Binder design against a putative steroid delta-isomerase domain protein

The target was a putative steroid delta-isomerase domain protein from Bdellovibrionota.

Target sequence: MTTEQRVALVQGQLEAYNARDIEKFCSFYHADVTAYRLGQDVPFMVGMEAFRKSYGEKFKNTPDLHCTLKSRIVLNGKVLDEESVVPSGSHVVAIYDFKDGLIKDIWFVY

Starting binder: SEEEKIVEKLSKSDNPEIRELVKQFKELMKIKERLGGKNIHSDPEFMAKFDEFQDLYNKLMKEHPKLLADFNFIVVNQFLAK

Computed backbone of the complex, before any changes:
Amino acid sequence: MTTEQRVALVQGQLEAYNARDIEKFCSFYHADVTAYRLGQDVPFMVGMEAFRKSYGEKFKNTPDLHCTLKSRIVLNGKVLDEESVVPSGSHVVAIYDFKDGLIKDIWFVY
Amino acid sequence: SEEEKIVEKLSKSDNPEIRELVKQFKELMKIKERLGGKNIHSDPEFMAKFDEFQDLYNKLMKEHPKLLADFNFIVVNQFLAK
């Protein structure tokens, strides 16, 4: 994958998130998508079924949901997005890695 | 609510570690409520208790993944996923 392709996947899921479009959001992710809190060995979300359910409920229940991209770093095949989310007030970094042309692994820094 | 029913059922589990997990979840929810929409991950009290919770949570998710599947969605939505 090129750098541009990696950024396009990450930008695409951000736009789908802000549109609360669950089908488009999930289309950017690998079937084996896995999410972690950075520093934890056990992921908190494994596989597309869990991923779709968790974000689907959030999109359905949070009509004012919005994620603002504050900064983006691209380094050694990973994309790191600093994000601020309303209404929760979350401020995180999401680190994305890729497999088979899709987002496969995510690490959240809190 | 459906989330309250899931939490209540687990609070009555025969497994004392699952009951402790639910107790710690409720403590975290009380802190989150007191923060009133402020970022929970910026609060030192929340994060210290969340780290303790996560150690027990990781252990129990490995041992009882199907039992805790619905609870996991609650934890992710409340504390982890953007």

All structures and binding outcomes here were predicted by modeling, and none was measured.

Trial 1 combined the binder edits Asn39→His, His41→Val and Asn77→Gln. Asn39 had rested on target Gly89 and Ser90, and His41 on target Tyr110, while Asn77 grazed target Ser54, Glu57 and Lys58. The variant ranked far lower than the starting design. It could not be placed reliably on the target, leaving no contacts to explain the drop.

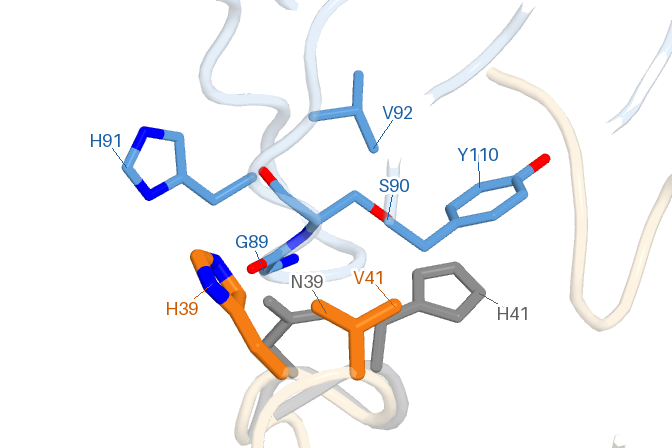
Asn39→His and His41→Val overlaid on the earlier pose, with old side chains gray, new ones orange, and target residues, including Gly89, Ser90 and Tyr110, blue. Only one of the repeated predictions is pictured each time, with dashes for its possible hydrogen bonds; the discussion ignores those that don't recur across predictions.

Trial 2 made Lys62→Ile and Val76→Leu in the starting design. Lys62 had no stable partner, and Val76 lay against target Phe44 and Met45. The pair was predicted to impair binding. Leu76 also reached target Ser54, but other binder residues lost packing against target Gln40, Val42 and Tyr55. The longer side chain may have nudged the binder out of position.

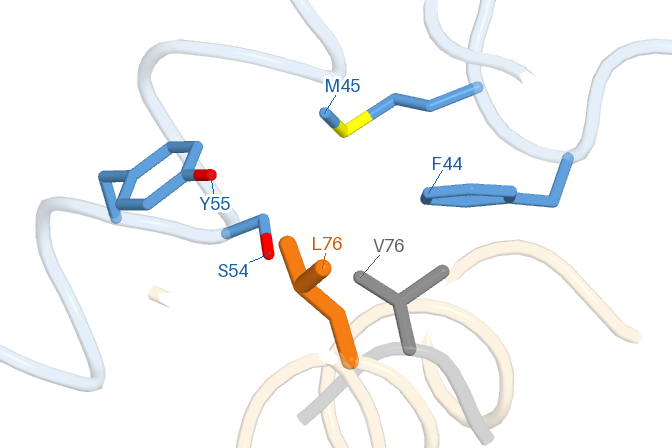
Val76→Leu beside target Phe44, Met45, Ser54 and Tyr55.

Trial 3 introduced His41→Val, Phe73→Val and Leu80→Phe. On the target, His41 had touched Tyr110, Phe73 had covered Ala50, Lys53 and Ser54, and Leu80 had met Phe44 and Tyr110. Predicted affinity was lower. Val73 retained only target Lys53, and Phe80 kept a backbone hydrogen bond to target Tyr110 but stopped packing against it. Reduced surface coverage was a plausible cause.

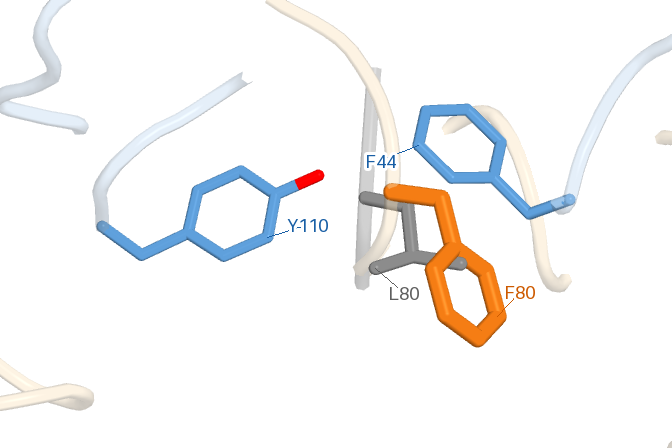
Leu80→Phe with target Phe44 and Tyr110.

Trial 4 paired Asn77→Tyr with Leu80→Ile. Asn77 had only brushed the target helix around Ser54, whereas Leu80 sat against target Phe44 and Tyr110. The result was inferior by the score. No dependable pose emerged, so the structural cause remained unknown.

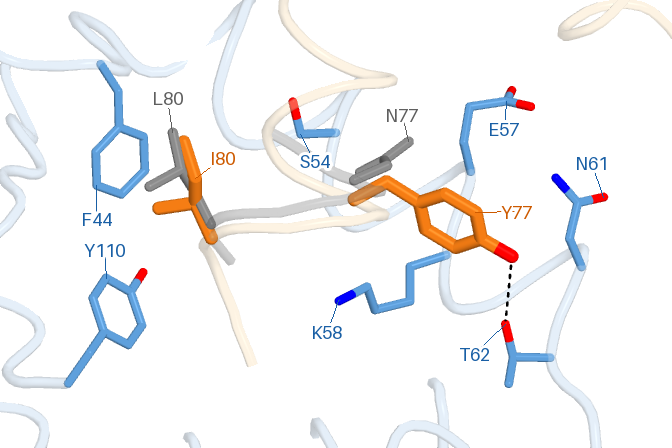
Asn77→Tyr and Leu80→Ile near target Phe44, Ser54, Lys58 and Tyr110.

Trial 5 made Phe73→Leu, Leu80→Val and Lys82→Ala. Phe73 and Leu80 had supplied the packing described above. Lys82 had formed a salt bridge with target Glu83, hydrogen-bonded to target Tyr96 and Tyr17, and touched target Phe108. These edits were predicted to diminish binding. Leu73 kept the same partners, but Val80 lost packing against target Tyr110, and Ala82 lacked the salt bridge. New backbone hydrogen bonds to target Tyr55 and Lys58 apparently did not compensate for the shorter side chains.

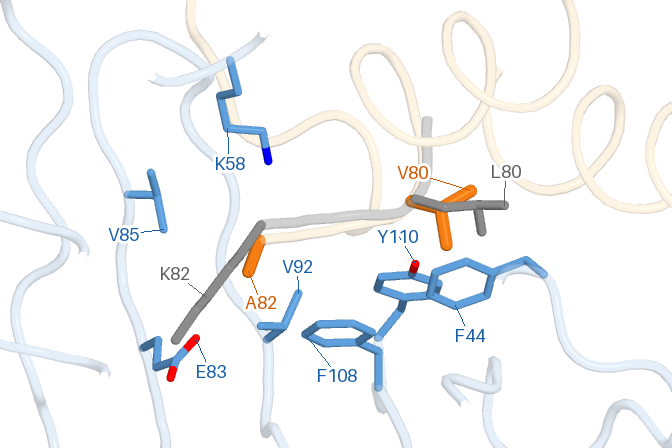
Lys82→Ala and Leu80→Val among target Phe44, Glu83, Phe108 and Tyr110.

Trial 6 tested Phe50→Tyr, Gln54→Tyr and Asn58→Val. Phe50 had skimmed target Arg37, while Gln54 and Asn58 hydrogen-bonded to target Arg37 and Gln40, respectively. The variant ranked lower. Both tyrosines leaned on target Arg37 and Val58 on target Val42, but those hydrogen bonds were gone, suggesting that packing was a poor substitute at this polar patch.

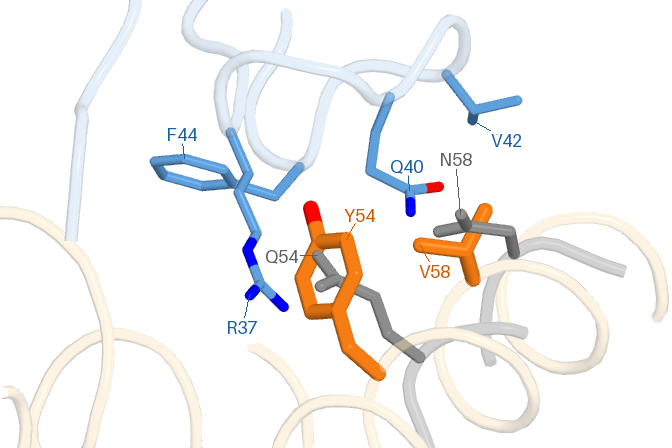
Gln54→Tyr and Asn58→Val beside target Arg37, Gln40 and Val42.

Trial 7 combined Phe73→Tyr and Asn77→Tyr. Phe73 had covered target Ala50, Lys53 and Ser54, and Asn77 had scarcely reached the neighboring surface. Predicted affinity was essentially unchanged, and the starting binder remained the best design so far. Tyr73 lost target Ser54 while Tyr77 settled against target Lys58, possibly an even exchange.

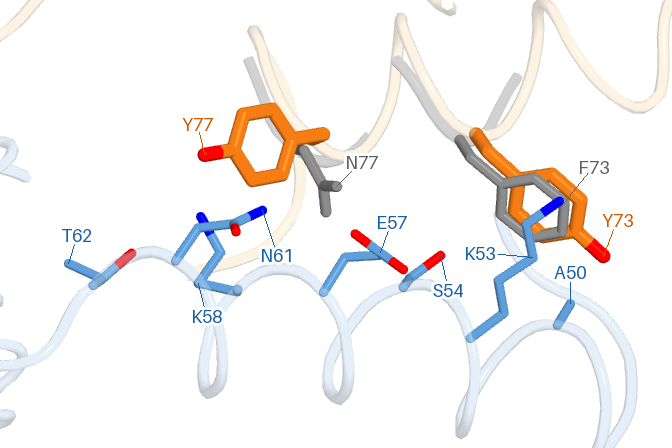
Phe73→Tyr and Asn77→Tyr along target Ala50, Lys53, Ser54 and Lys58.

Trial 8 made Leu80→Glu and Lys82→Tyr, replacing the leucine against target Phe44 and Tyr110 and the lysine paired with target Glu83. The edits were predicted to impair binding. Tyr82 made broad contacts, including a hydrogen bond to target Gln13. Glu80 formed a salt bridge with target Arg37, but binder Asp51 lost its own. The lost charge pairs, or a carboxylate beside target Phe44, may have outweighed the gains.

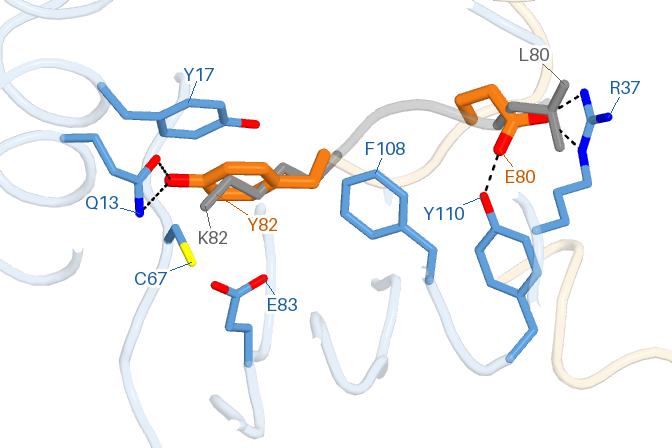
Lys82→Tyr and Leu80→Glu with target Gln13, Arg37, Glu83 and Tyr110.

Trial 9 introduced Asp51→Leu and Asn58→Arg. Asp51 had paired with target Arg37, and Asn58 had contacted target Gln40 and Val42. The variant was inferior by the score. Its placement was uncertain, so contacts offered no explanation, although leucine cannot supply a salt bridge.

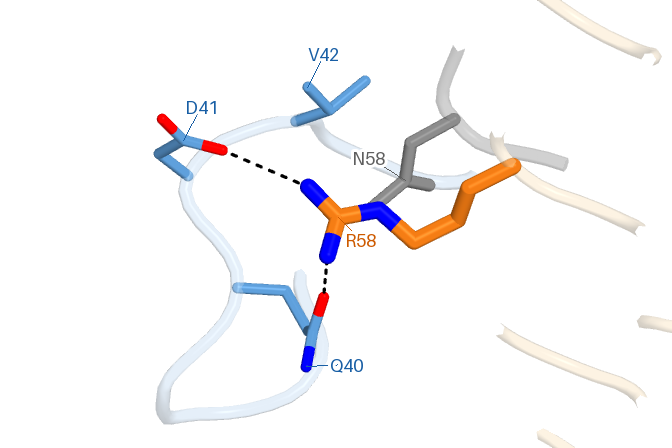
Asn58→Arg near target Gln40, Asp41 and Val42.

Trial 10 made Asn39→His and Asn77→Gln. Asn39 had rested on target Gly89 and Ser90, and Asn77 had grazed target Ser54, Glu57 and Lys58. The pair was predicted to boost binding greatly, giving a new best design so far. His39 hydrogen-bonded to the target backbone at Ser88 and Gly89, and Gln77, probably helped by its extra length, hydrogen-bonded to target Ser54. Trial 1 differed only by His41→Val, which implicated that edit in the earlier drop.

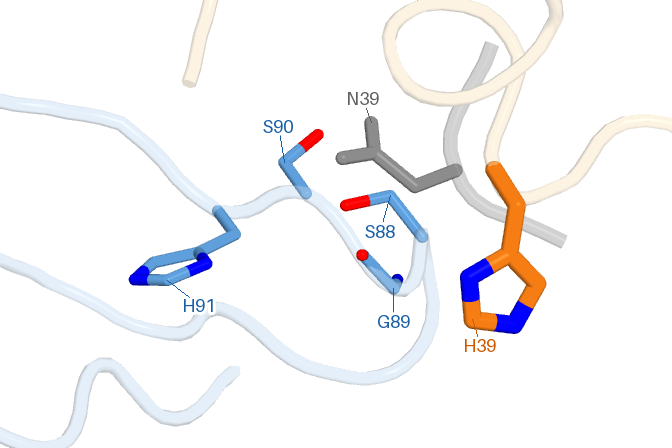
Asn39→His beside target Ser88, Gly89, Ser90 and His91.

Trial 11 added Lys38→Ile, Phe50→Leu and Lys82→Pro to that design. Lys38 had touched target Ser88, Phe50 had rested on target Arg37, and Lys82 still bonded to target Glu83 and Tyr96. The variant ranked higher, and all three edits were carried forward. Ile38 stayed on target Ser88, Leu50 hardly reached target Arg37, and Pro82 nestled against target Val92 and Phe108. Binder Ala81 gained a backbone hydrogen bond to target Lys58. Nonpolar packing may have offset the lost salt bridge, though no edit was isolated.

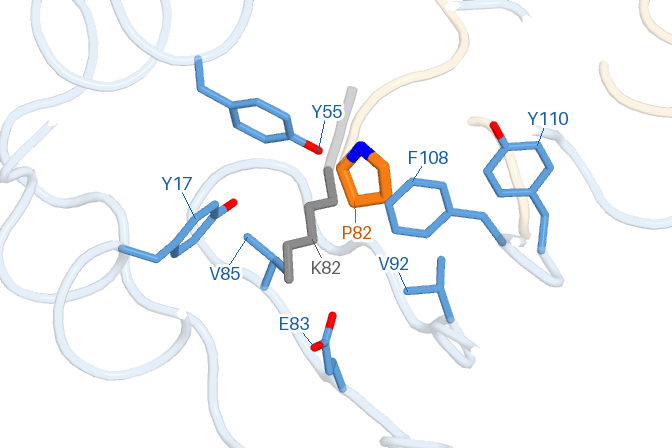
Lys82→Pro among target Tyr17, Glu83, Val92 and Phe108.

Trial 12 tested Asp51→Gln and Asn58→Tyr, at the salt bridge to target Arg37 and the hydrogen bond to target Gln40. Predicted affinity was much lower than for the best design so far. Gln51 made only glancing contact, and Tyr58 lay on target Gln40 and Val42 without the hydrogen bond. Losing these polar interactions was the likely cost.

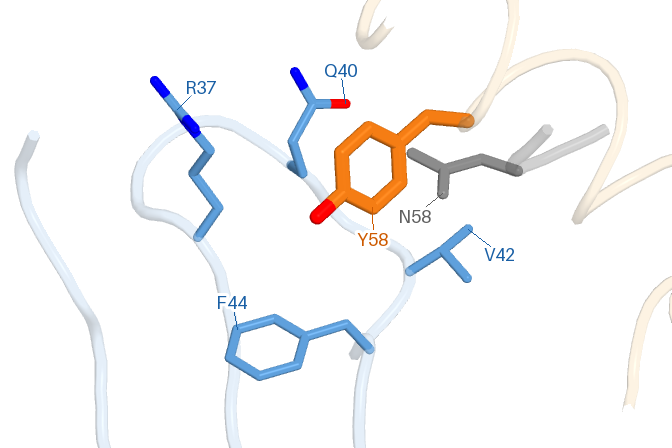
Asn58→Tyr with target Arg37, Gln40, Val42 and Phe44.

Trial 13 made Leu80→Trp and Ala81→Leu. Leu80 had met target Phe44 and Tyr110, while Ala81 offered only its backbone hydrogen bond to target Lys58. The variant was superior by the score and became the best design so far. Trp80 kept the same partners, and Leu81 retained the bond while packing against target Met45, Ser54, Tyr55 and Lys58. Elsewhere, binder Tyr57 gained target Phe44, although binder Val76 lost target Met45. Together the larger side chains probably buried more nonpolar surface.

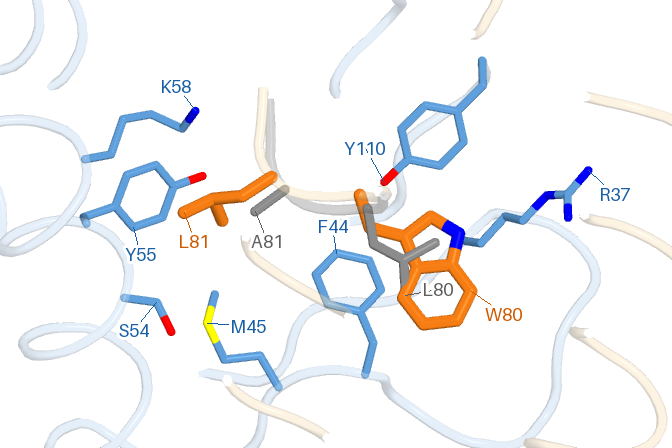
Ala81→Leu and Leu80→Trp among target Phe44, Met45, Tyr55 and Tyr110.

Trial 14 introduced Gln54→Asp and Lys62→Val. Gln54 had hydrogen-bonded to target Arg37, and Lys62 by now paired with target Asp41 and touched target Val42. The edits were predicted to diminish binding sharply. Asp54 formed a salt bridge with target Arg37, but Val62 lost the one to target Asp41, and binder Trp80 stopped packing against target Tyr110. Another acid may have added little at an arginine already paired with binder Asp51.

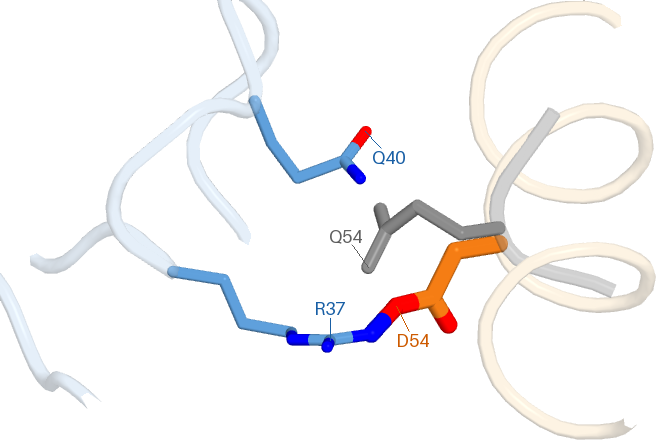
Gln54→Asp beside target Arg37 and Gln40.

Trial 15 combined His39→Tyr and Gln77→Val. His39 had contacted target Ser88 and Gly89, and Gln77 had hydrogen-bonded to the backbone of target Ser54. This variant ranked far lower. Tyr39 preserved the loop contacts, whereas Val77 touched target Ser54 and Glu57 without a hydrogen bond. That loss, and valine's weaker preference for helices, could have contributed.

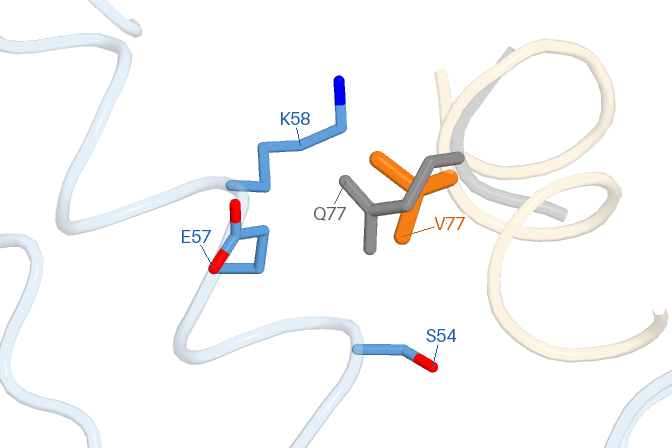
Gln77→Val near target Ser54, Glu57 and Lys58.

Trial 16 made Asn58→Glu, Met61→Gln and Leu81→Ile. Asn58 had hydrogen-bonded to target Gln40, Met61 had brushed target Val42, and Leu81 had sat between target Met45 and the helix bearing Lys58. Predicted affinity was far lower. Glu58 and Ile81 packed but lost their hydrogen bonds, Gln61 had no lasting contact, and binder Lys62 parted from target Asp41. A new negative charge near that aspartate may have been unfavorable.

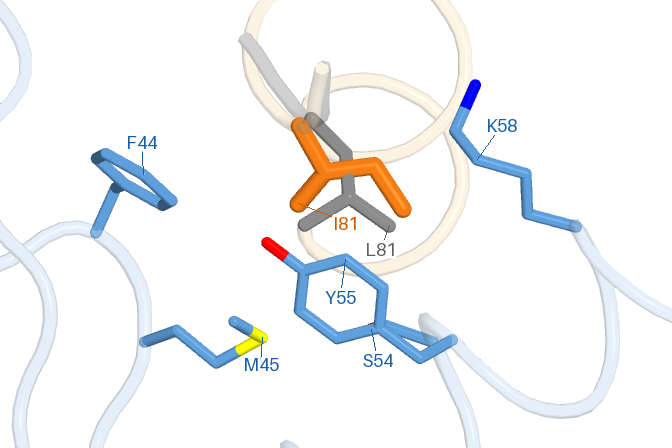
Leu81→Ile with target Met45, Ser54, Tyr55 and Lys58.

Trial 17 tested Asp51→Phe, Phe73→Ala and Pro82→Ile. Asp51 had paired with target Arg37, Phe73 had covered target Lys53, Ser54 and Glu57, and Pro82 had met target Val92 and Phe108. The set was predicted to impair binding severely. Ile82 kept that packing, but Phe51 and Ala73 had no stable partners, and binder Gln54 lost its hydrogen bond to target Arg37. Weakening separate patches at once probably explained the fall.

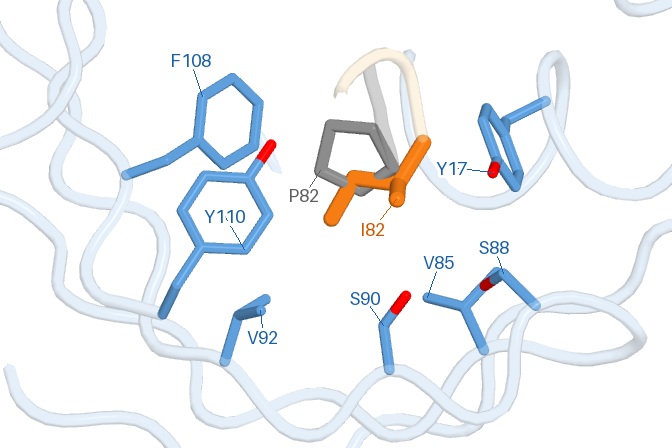
Pro82→Ile among target Tyr17, Val85, Val92 and Phe108.

Trial 18 paired His41→Ile with Pro82→Gly. His41 had leaned on target Tyr110, and Pro82 on target Val92 and Phe108. The variant was markedly inferior by the score. Ile41 kept its partner, but Gly82 made only backbone hydrogen bonds, and binder Ile38 and His39 lost contacts with target Ser88. A more flexible tail and a disturbed binder loop were both plausible causes.

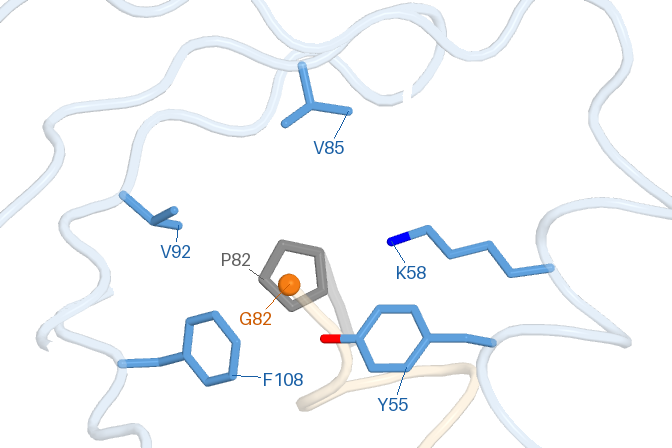
Pro82→Gly near target Tyr55, Lys58, Val92 and Phe108.

Trial 19 made Gln77→Asn and Leu81→Ile. Gln77 had contacted target Ser54 and Glu57, and Leu81 had combined packing with a backbone hydrogen bond to target Lys58. The variant ranked lower and was set aside. Asn77 still bonded to target Ser54 but no longer reached target Glu57, Ile81 lost the backbone bond, and binder Lys62 lost its salt bridge. Side-chain length and branching seemed to matter even with similar chemistry.

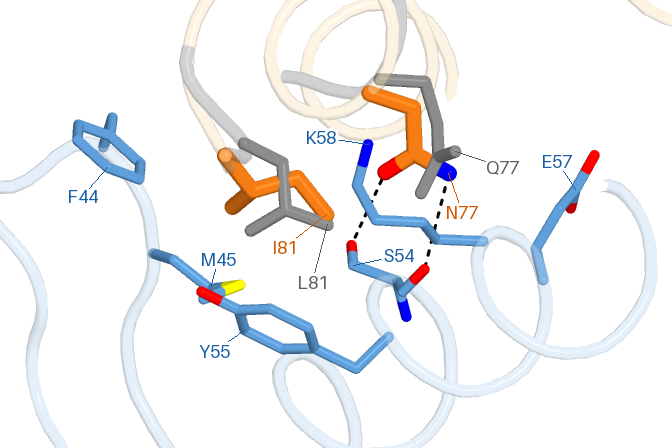
Leu81→Ile and Gln77→Asn beside target Met45, Ser54, Glu57 and Lys58.

The best design overall came from trial 13 and carried Lys38→Ile, Asn39→His, Phe50→Leu, Asn77→Gln, Leu80→Trp, Ala81→Leu and Lys82→Pro. It ranked far higher than the start, and its interface was predicted with confidence.

Final binder: SEEEKIVEKLSKSDNPEIRELVKQFKELMKIKERLGGIHIHSDPEFMAKLDEFQDLYNKLMKEHPKLLADFNFIVVQQFWLP

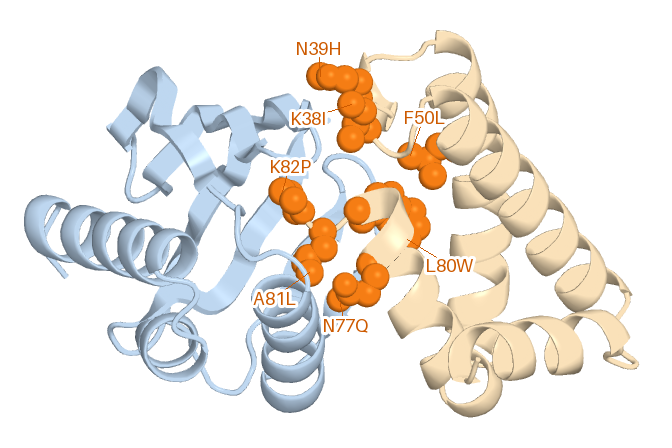
The final complex, with the target pale blue, the binder pale orange, and side chains that differ from the start as orange spheres.

The predictions favored a nonpolar binder tail: tryptophan at 80 against target Phe44 and Tyr110, leucine at 81 against target Met45 and Tyr55, and proline at 82 against target Val92 and Phe108. Just before it, they favored an aromatic ring at binder position 73 over target Lys53, valine at 76 on target Phe44, and glutamine at 77 reaching the backbone of target Ser54. Binder Asn72, never varied, hydrogen-bonded to the backbone of target Phe44.

Along the polar patch, they favored binder Asp51 and Gln54 for target Arg37, Asn58 for target Gln40, and Lys62 for target Asp41. The preferred binder loop set Ile38 and His39 against target Ser88, and His41 against target Tyr110. The predictions argued against trading these polar pairings for bulk, shrinking position 73, placing an acid at 80, or putting beta-branched residues at 41, 77, 80 or 81. Because edits were made in groups, most of these single-position preferences remained inferences.